Mutations on a Minibinder for a DinB Superfamily Protein

The target is a DinB superfamily protein from Flavobacteriales, and the sequence shown may be only one domain of it. The binder is a minibinder built mostly from helices. Every structure and binding effect described here is a model's prediction, not an experimental finding, and whether any of these designs really binds is unknown.

Target sequence: MNSTIILQHLNETRRRSILLWKSVPEEHLLWRPDTEAMNFLEIVRHVVGADHGWLKILQGENMRNYSSPFTNRAFSTVEDELKFAAPFRAEFLDYIQNLQGQELLKKDLAHPGVAELKIRGEYILRTAYHEAVHAGQFLNYMRQLNIDRPNIWD
Starting design: GASFSPFLRLFMFFVWLFPDFEDLLRFLKVNGFSLEELLEETSEAIRQLRSALENGEGESPSSEFTESELERGLAAAERFYDFLERKR

Computed backbone of the complex, before any changes:
């Protein structure tokens, strides 16, 4: 198992997400389809903030008292969210880059369900899956608002 | 405000990272929460969220959560509480 392929996948997923995020006109960033949905900017923070939470889980920390550094900030622009998130993304990717190939196959992460441990590499790939679900959410929102959507299929 | 419990902060962050409440419950149990504790903490979180919305806290620029986040959090907490009751 090679972390290089995983890192390439994570980086391509984020590149495509950023293309979508930057394509939303500023006047639409607070739009959401209903009161139970995230708006565009909340989704951006949710995705980029998840890197910090995922890293703590991957490092085996007890999450009972977890507090996100992302929740103490006013919302402004996509660029502000990316600037704030940059060191956390870097930490997350650095952790993955330093994993040995055999470590990616270890069943050593506690995840939902007390008796079942998760393969570390699968858990990492799940972070990209989660991000891609929100990319789909962005595409749908943009379609509803008739916002031109960039090519994310390259 | 400073009135938000640690559990409420944890809940607001993680409720949207799992595909359903079964996964969220398993995550919380692995991290040391009992079902009865979760019922208590979720009930308190609901009170905190309702109070914040009633007081307009989500409209303050210094607020930890926006009105949108508080509204979504309250709806999710109410549904999670109902889910937990069915598990009792």
């Amino acid at each position: 198992m090679n972390s290089t392929i995983i890192l390439q996948h994570l980086n391509e997923t984020r590149r495509r997400s950023i293309l979508l995020w930057k394509s939303v006109p500023e006047e639409h960033l607070l739009w959401r389809p209903d009161t139970e949905a995230m708006n565009f900017l909340e989704i951006v923070r949710h995705v980029v903030g998840a890197d910090h939470g995922w890293l703590k889980i991957l490092q085996g920390e007890n999450m009972r008292n977890y507090s996100s550094p992302f929740t103490n900030r006013a919302f402004s622009t996509v660029e502000d969210e990316l600037k704030f998130a940059a060191p956390f993304r870097a930490e997350f990717l650095d952790y993955i880059q330093n994993l040995q190939g055999q470590e990616l196959l270890k069943k050593d992460l506690a995840h939902p369900g007390v008796a079942e441990l998760k393969i570390r590499g699968e858990y990492i790939l799940r972070t990209a899956y989660h991000e891609a679900v929100h990319a789909g959410q962005f595409l749908n929102y943009m379609r509803q608002l008739n916002i031109d959507r960039p090519n994310i299929w390259d | 405000g400073a009135s938000f419990s640690p559990f409420l902060r944890l809940f607001m962050f993680f409720v949207w990272l799992f595909p359903d409440f079964e996964d969220l419950l398993r995550f919380l149990k692995v991290n040391g929460f009992s079902l009865e504790e979760l019922l208590e903490e979720t009930s308190e979180a609901i009170r905190q969220l309702r109070s914040a919305l009633e007081n307009g806290e989500g409209e303050s620029p210094s607020s930890e959560f926006t009105e949108s986040e508080l509204e979504r959090g309250l709806a999710a907490a109410e549904r999670f509480y109902d889910f937990l009751e069915r598990k009792r």

In the starting model, helix 1 of the binder lays Leu10, Phe13, Phe14 and Leu17 against a largely nonpolar target surface that includes Ala50, Trp54, Ile57, Met63 and Tyr66. Helix 2 adds Phe27 near target Ile57 and Met63. Helix 4 is more charged: its Glu71, Arg72 and Arg79 form salt bridges with target Arg32, Glu42 and Glu36. Each candidate below mutates the best design so far, and replaces it only if predicted binding improves.

1. What happens if two acidic side chains become basic, with Glu37 to Arg on helix 3 and Glu69 to Arg on helix 4? Prediction: predicted affinity is much lower, and the starting design stays the best design so far. Glu37 had a salt bridge with target Arg64, while Glu69 sat near target Glu42, a like charge, and touched target Phe75. Neither arginine is placed reliably. Arg37 probably repels target Arg64, but the contacts don't explain why Arg69 would not suit Glu42.

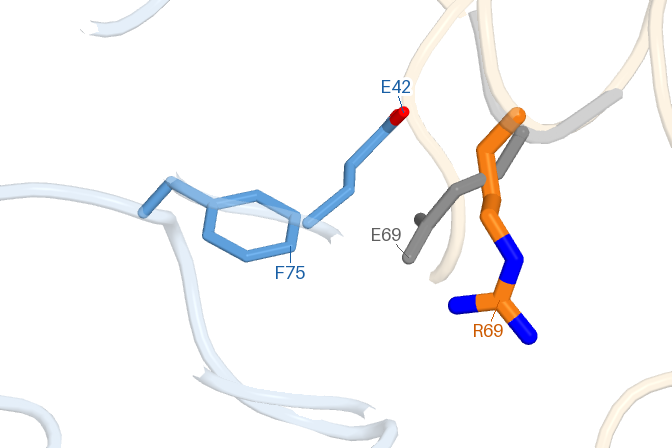
Close-up of Glu69 to Arg, laid onto the earlier design's pose, with target Glu42 and Phe75; the old side chain is gray, the new one orange and the target's residues blue. Only one of the repeated predictions is pictured each time, with dashes for its possible hydrogen bonds; some don't hold up in repeat predictions, and the text doesn't count them.

2. Can a helix 4 residue give up its charge, in a candidate with Arg26 to Gly on helix 2 and Arg72 to Val? Prediction: predicted affinity is higher, and both mutations are carried forward. Position 26 only grazes the target, before and after. Arg72 had a salt bridge with target Glu42 but also sat near target Arg32, a like charge; Val72 keeps contact with target Ala37 and Met38. A nonpolar side chain probably suits those two neighbors, though the mutations were not separated.

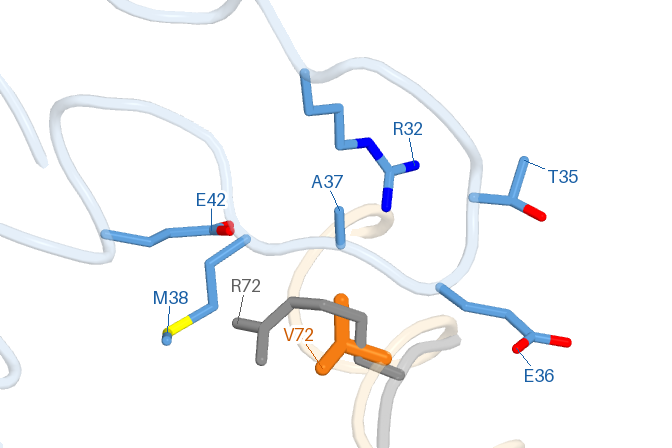
Close-up of Arg72 to Val, with target Arg32, Thr35, Glu36, Ala37, Met38 and Glu42.

3. Is there room for a bigger, more polar side chain on helix 1, with Leu17 to Tyr, alongside Glu64 to Leu in a loop? Prediction: predicted binding is greatly reduced, so neither mutation is kept. Leu17 nestled among target His46, Ala50, Trp54 and His130, and Glu64 touched target Thr71 and Asn72. The model settles on no dependable position for either replacement. Tyrosine may be too bulky for the space leucine filled, but the pairing leaves the blame unassigned.

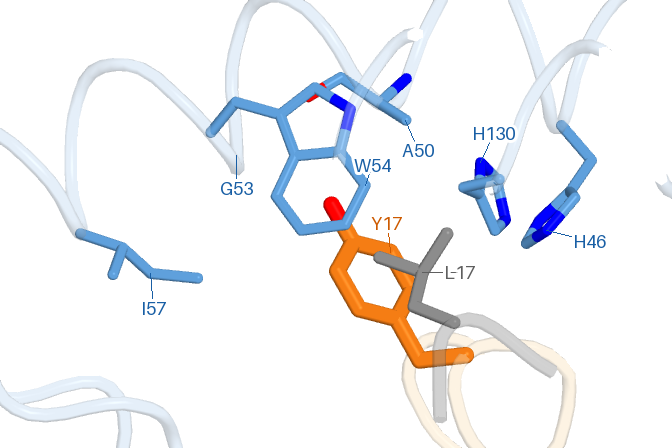
Close-up of Leu17 to Tyr, with target His46, Ala50, Gly53, Trp54, Ile57 and His130.

4. Does one extra carbon matter when the charge stays the same, as in Asp23 to Glu on helix 2? Prediction: predicted binding is improved, and Glu23 joins the best design so far. Both side chains make a salt bridge with target Arg126. Nearby, Phe18 gains contact with target Trp54 and Ile57, while Trp16 loses backbone hydrogen bonds to target His46 and His130 but now rests against His46. The longer glutamate may simply reach its partner more comfortably.

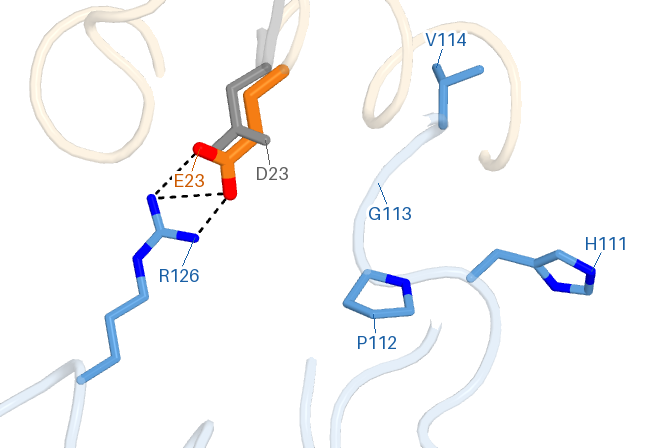
Close-up of Asp23 to Glu, with target His111, Pro112, Gly113, Val114 and Arg126.

5. Can an aromatic ring be swapped for a smaller nonpolar group, with Phe14 to Leu on helix 1 and Thr66 to Asn in a loop? Prediction: predicted affinity is lower, and the best design so far is unchanged. Phe14 covered target Met63 and Tyr66, whereas Leu14 holds no steady contact. Thr66 hydrogen-bonded to target Glu42 and touched Phe75; Asn66 makes only slight contact with either. Leucine is probably too small to replace the ring, though both mutations may contribute.

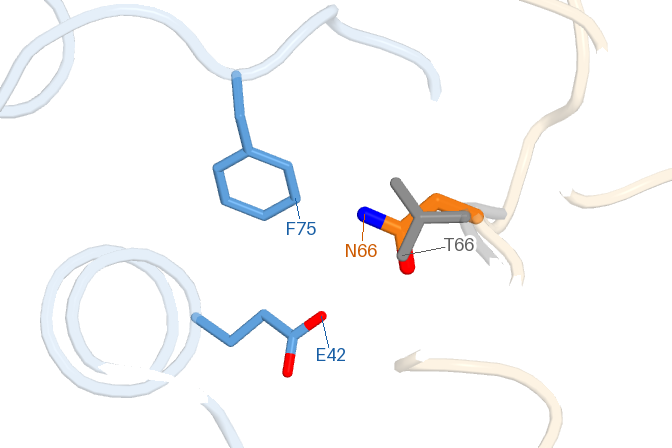
Close-up of Thr66 to Asn, with target Glu42 and Phe75.

6. What if an acid is merely shortened, by Glu69 to Asp on helix 4? Prediction: predicted binding is greatly reduced, and Glu69 stays. It sat against target Glu42 and Phe75, despite sharing a negative charge with Glu42. Asp69 has no trustworthy placement. The shorter side chain may reach Phe75 less well, but that seems a thin explanation for so large a drop.

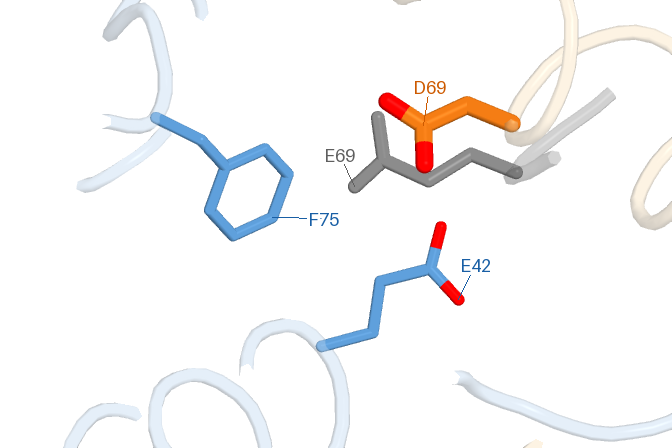
Close-up of Glu69 to Asp, with target Glu42 and Phe75.

7. Could a small polar residue do the work of a nonpolar one, with Val72 to Ser on helix 4? Prediction: predicted affinity is much lower, so Val72 remains. Valine lay against target Glu36, Ala37 and Met38. Ser72 instead hydrogen-bonds to the backbone of target Thr35 and Ala37, while contacts elsewhere are lost, including Leu10 with target Tyr66 and Phe18 with target Ile57. The new hydrogen bonds probably don't repay the lost nonpolar contact.

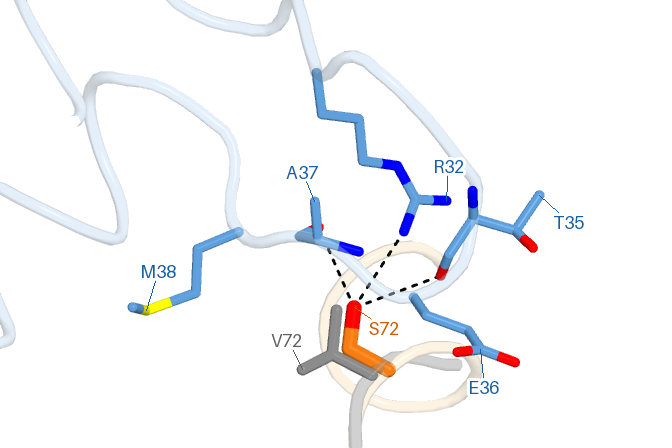
Close-up of Val72 to Ser, with target Arg32, Thr35, Glu36, Ala37 and Met38.

8. Does a larger nonpolar group help at the start of the helix 1 contact, with Leu10 to Phe? Prediction: predicted binding is much weaker, and Leu10 is retained. Phe10 keeps leucine's contacts with target Arg64 and Tyr66 and adds Met63. Yet Phe18 loses target Trp54, Ile57 and Arg126. The bulkier ring may disturb the fit elsewhere, so a local gain need not help the whole.

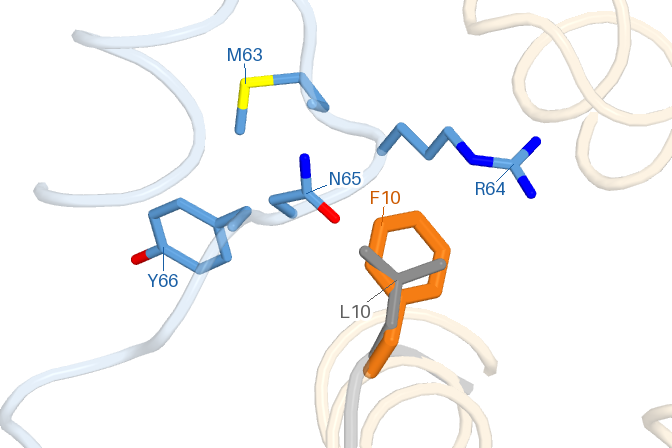
Close-up of Leu10 to Phe, with target Met63, Arg64, Asn65 and Tyr66.

9. What if helix 1 is trimmed instead, with Leu10 to Val and Trp16 to Gly? Prediction: predicted affinity is higher, and both mutations are carried forward. Leu10 touched target Arg64 and Tyr66; Val10 touches Asn65 and Tyr66. Trp16 leaned on target Met38 and His46, while Gly16 offers a backbone hydrogen bond to His46. Less bulk may ease the fit, but the model does not show which mutation matters more.

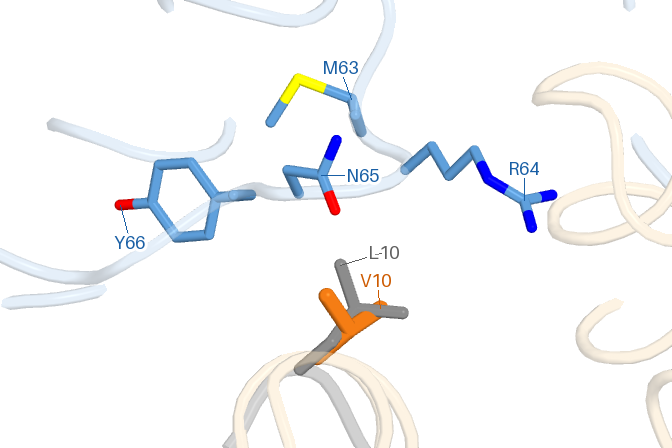
Close-up of Leu10 to Val, with target Met63, Arg64, Asn65 and Tyr66.

10. Would removing a negative charge near target Glu42 bring relief, through Glu69 to Ala on helix 4? Prediction: predicted binding is greatly reduced, and Glu69 stays again. Ala69 keeps a backbone hydrogen bond to target Glu42 but loses the contact with Phe75, and Phe18 loses target Ile57 and Arg126. Alanine is probably too short to cover Phe75, whatever it saves in repulsion.

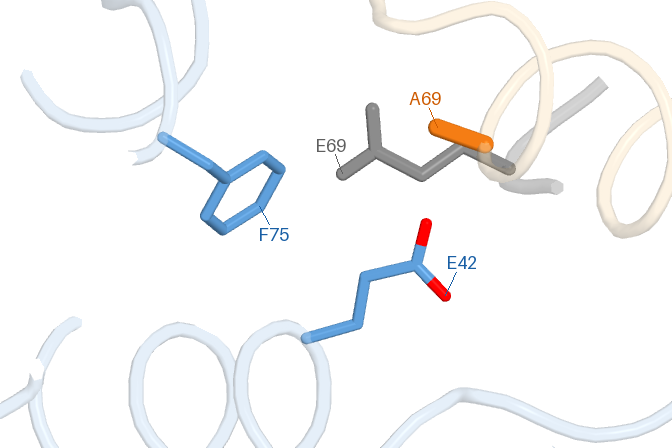
Close-up of Glu69 to Ala, with target Glu42 and Phe75.

11. Can polarity or flexibility stand in for compact nonpolar and aromatic groups, with Val10 to Asn on helix 1 and Phe18 to Met in the loop after it? Prediction: predicted affinity is much lower, so neither is adopted. Asn10 hydrogen-bonds to the backbone of target Arg64 and Tyr66. Phe18 had lain against target Trp54, Ile57, Pro112 and Arg126, where Met18 leaves only light contact. Losing the aromatic ring is a likely cause, but Asn10 may share it.

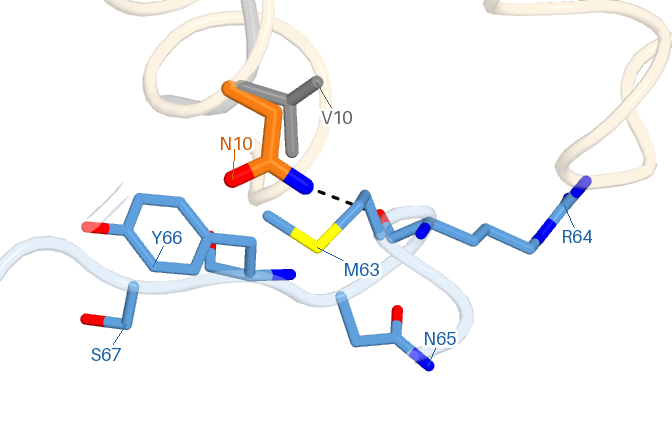
Close-up of Val10 to Asn, with target Met63, Arg64, Asn65, Tyr66 and Ser67.

12. What follows from Leu17 to Ser on helix 1 together with Glu37 to Asn on helix 3? Prediction: predicted binding is greatly reduced, and the best design so far stands. Leu17 filled a space beside target His46, Ala50, Trp54 and His130, and Glu37 held a salt bridge with target Arg64. Neither new side chain settles convincingly. Serine is small and polar, and asparagine is uncharged, so either loss could plausibly hurt.

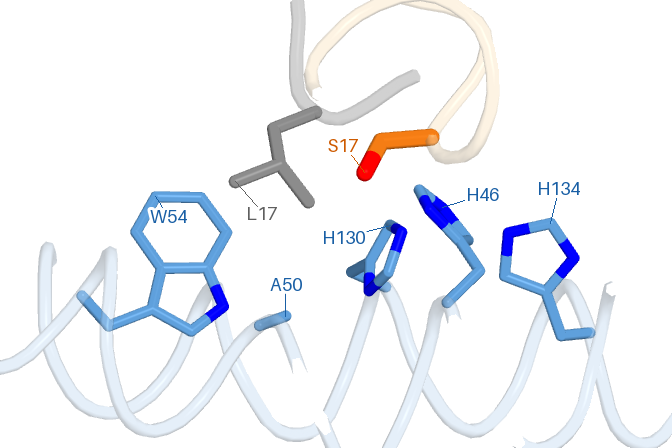
Close-up of Leu17 to Ser, laid onto the earlier design's pose, with target His46, Ala50, Trp54, His130 and His134.

13. Could Phe13 to Val on helix 1 and Glu23 to Leu on helix 2 keep the interface together? Prediction: predicted affinity is much lower, and both original residues stay. Phe13 touched target Gly49, Gly53, Tyr66 and Ser68; Glu23 paired with target Arg126 and hydrogen-bonded to His111. The model finds no firm position for the replacements. Leucine cannot form a salt bridge, and valine is smaller than phenylalanine, so either may be responsible.

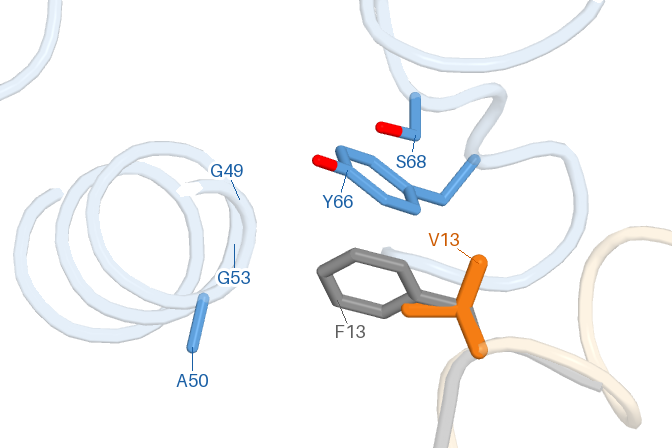
Close-up of Phe13 to Val, laid onto the earlier design's pose, with target Gly49, Ala50, Gly53, Tyr66 and Ser68.

14. What if the aromatics stay aromatic but grow, with Phe13 to Tyr and Phe14 to Trp on helix 1? Prediction: predicted binding is much poorer, so both phenylalanines remain. Tyr13 hydrogen-bonds to the backbone of target Ala50 but loses Gly49 and Ser68. Trp14 gains Gly53, Trp54 and Ile57 but gives up Tyr66, and Phe18 loses Ile57 and Arg126. The added size probably upsets neighboring contacts.

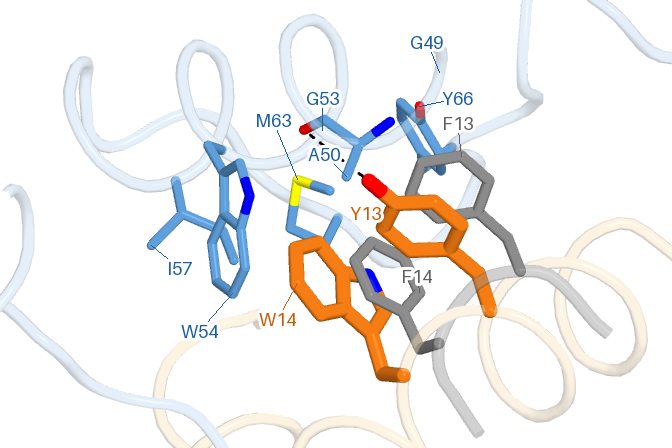
Close-up of Phe13 to Tyr and Phe14 to Trp, with target Gly49, Ala50, Gly53, Trp54, Ile57, Met63 and Tyr66.

15. How does Glu23 to Asp on helix 2 fare alongside Val72 to Ser on helix 4? Prediction: predicted affinity is lower, and neither mutation is kept. Asp23 still touches target Pro112 but loses the salt bridge with Arg126 and the hydrogen bond to His111. Ser72 keeps Glu36, loses Ala37, and gains a backbone hydrogen bond with target Thr35. The lost charge pairing probably contributes, but the mutations arrive together.

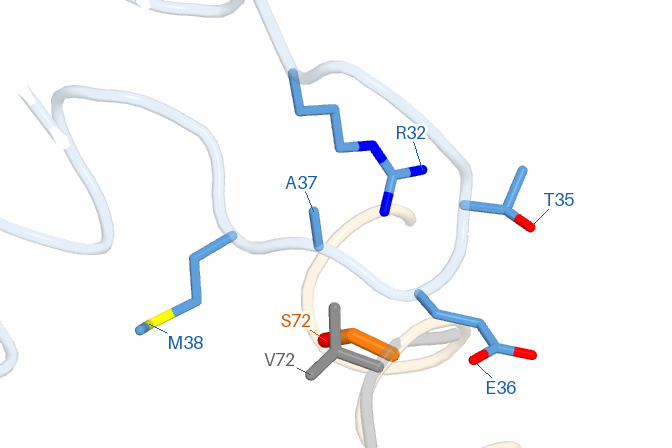
Close-up of Val72 to Ser, with target Arg32, Thr35, Glu36, Ala37 and Met38.

16. Is a little extra polarity tolerated, with Phe27 to Tyr on helix 2 and Ser68 to Asn on helix 4? Prediction: predicted binding is greatly reduced, and the best design so far is kept. Tyr27 holds target Ile57 and Met63 but loses Pro112. Ser68 hydrogen-bonded to target Arg32 and Glu42; Asn68 keeps only the Arg32 bond. Asparagine's larger size may spoil the closer arrangement, though Tyr27 could matter as much.

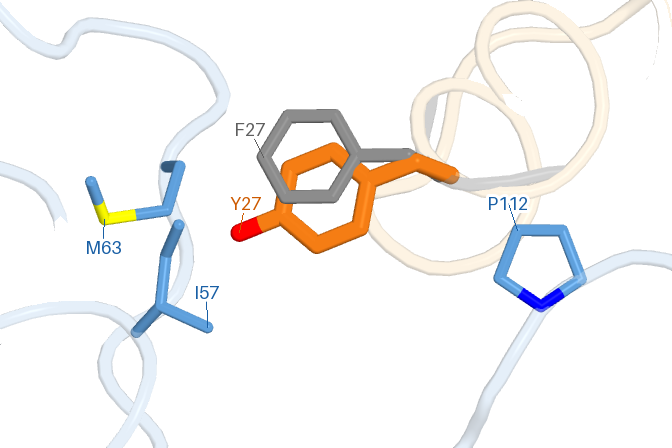
Close-up of Phe27 to Tyr, with target Ile57, Met63 and Pro112.

17. What do Glu64 to Ile in a loop and Glu71 to Asp on helix 4 do together? Prediction: predicted affinity is lower, so both glutamates stay. Ile64 still touches target Asn72 but not Thr71. Asp71 preserves the salt bridge with target Arg32 while losing contact with Thr35. Aspartate's shorter side chain may explain that lost contact, but not necessarily the whole decline.

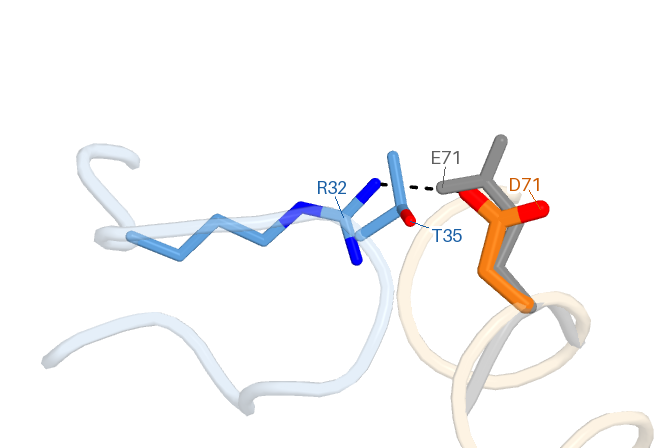
Close-up of Glu71 to Asp, with target Arg32 and Thr35.

18. Can positive charge work at both Phe14 to Arg on helix 1 and Glu69 to Lys on helix 4? Prediction: predicted binding is greatly reduced, and neither mutation is accepted. Phe14 lay against target Met63 and Tyr66, and Glu69 against target Glu42 and Phe75. Neither new side chain gets a credible placement. A charged arginine probably suits the nonpolar surroundings of Phe14 poorly; the failure of Lys69 near an acid remains unexplained.

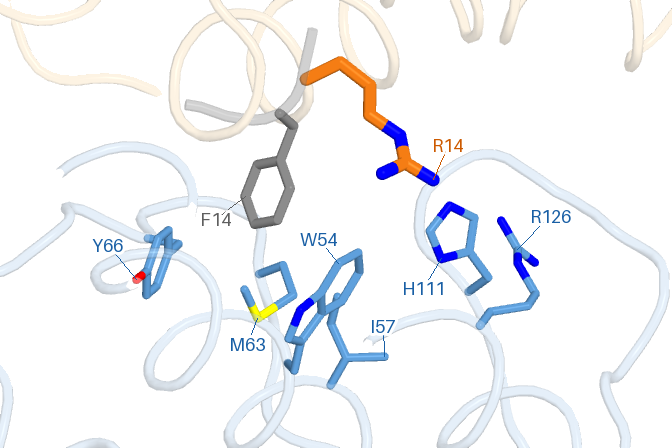
Close-up of Phe14 to Arg, with target Trp54, Ile57, Met63, Tyr66, His111 and Arg126.

The overall best is the design from candidate 9, which carries Leu10 to Val, Trp16 to Gly, Asp23 to Glu, Arg26 to Gly and Arg72 to Val. Its predicted affinity is much higher than the starting design's, and its modelled interface is confident.

Final design: GASFSPFLRVFMFFVGLFPDFEELLGFLKVNGFSLEELLEETSEAIRQLRSALENGEGESPSSEFTESELEVGLAAAERFYDFLERKR

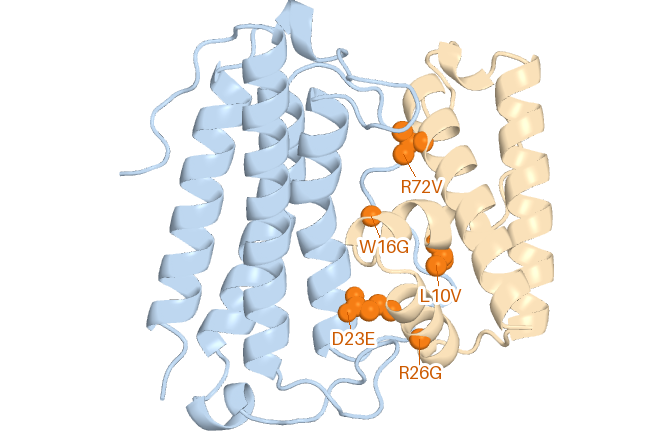
The whole final complex, with the target pale blue, the binder pale orange and the side chains that differ from the start shown as orange spheres.

What does this target want from a binder? The predictions favor a nonpolar core of well-fitted size. Leu17 sits by target His46, Ala50, Trp54 and His130, and neither tyrosine nor serine replaces it well. Phe13, Phe14, Phe18 and Phe27 also look best left as phenylalanine, although every test of them came with a second mutation. Position 10 favors a compact nonpolar side chain: phenylalanine alone is predicted to be harmful, while valine and asparagine were tested only in pairs.

Around this core, charge should match its partner. Glutamate at 23 suits target Arg126 and is favored over aspartate; Glu37 faces Arg64, and Glu71 faces Arg32. At position 72, the predictions favor valine beside Ala37 and Met38, and serine is a poor substitute. Glu69 is the caution: every replacement tried is predicted to weaken binding greatly, even though it sits near target Glu42, so simple charge logic is not enough there. Avoid oversized rings, polar groups in the nonpolar core, and trust in a single new contact when others are lost.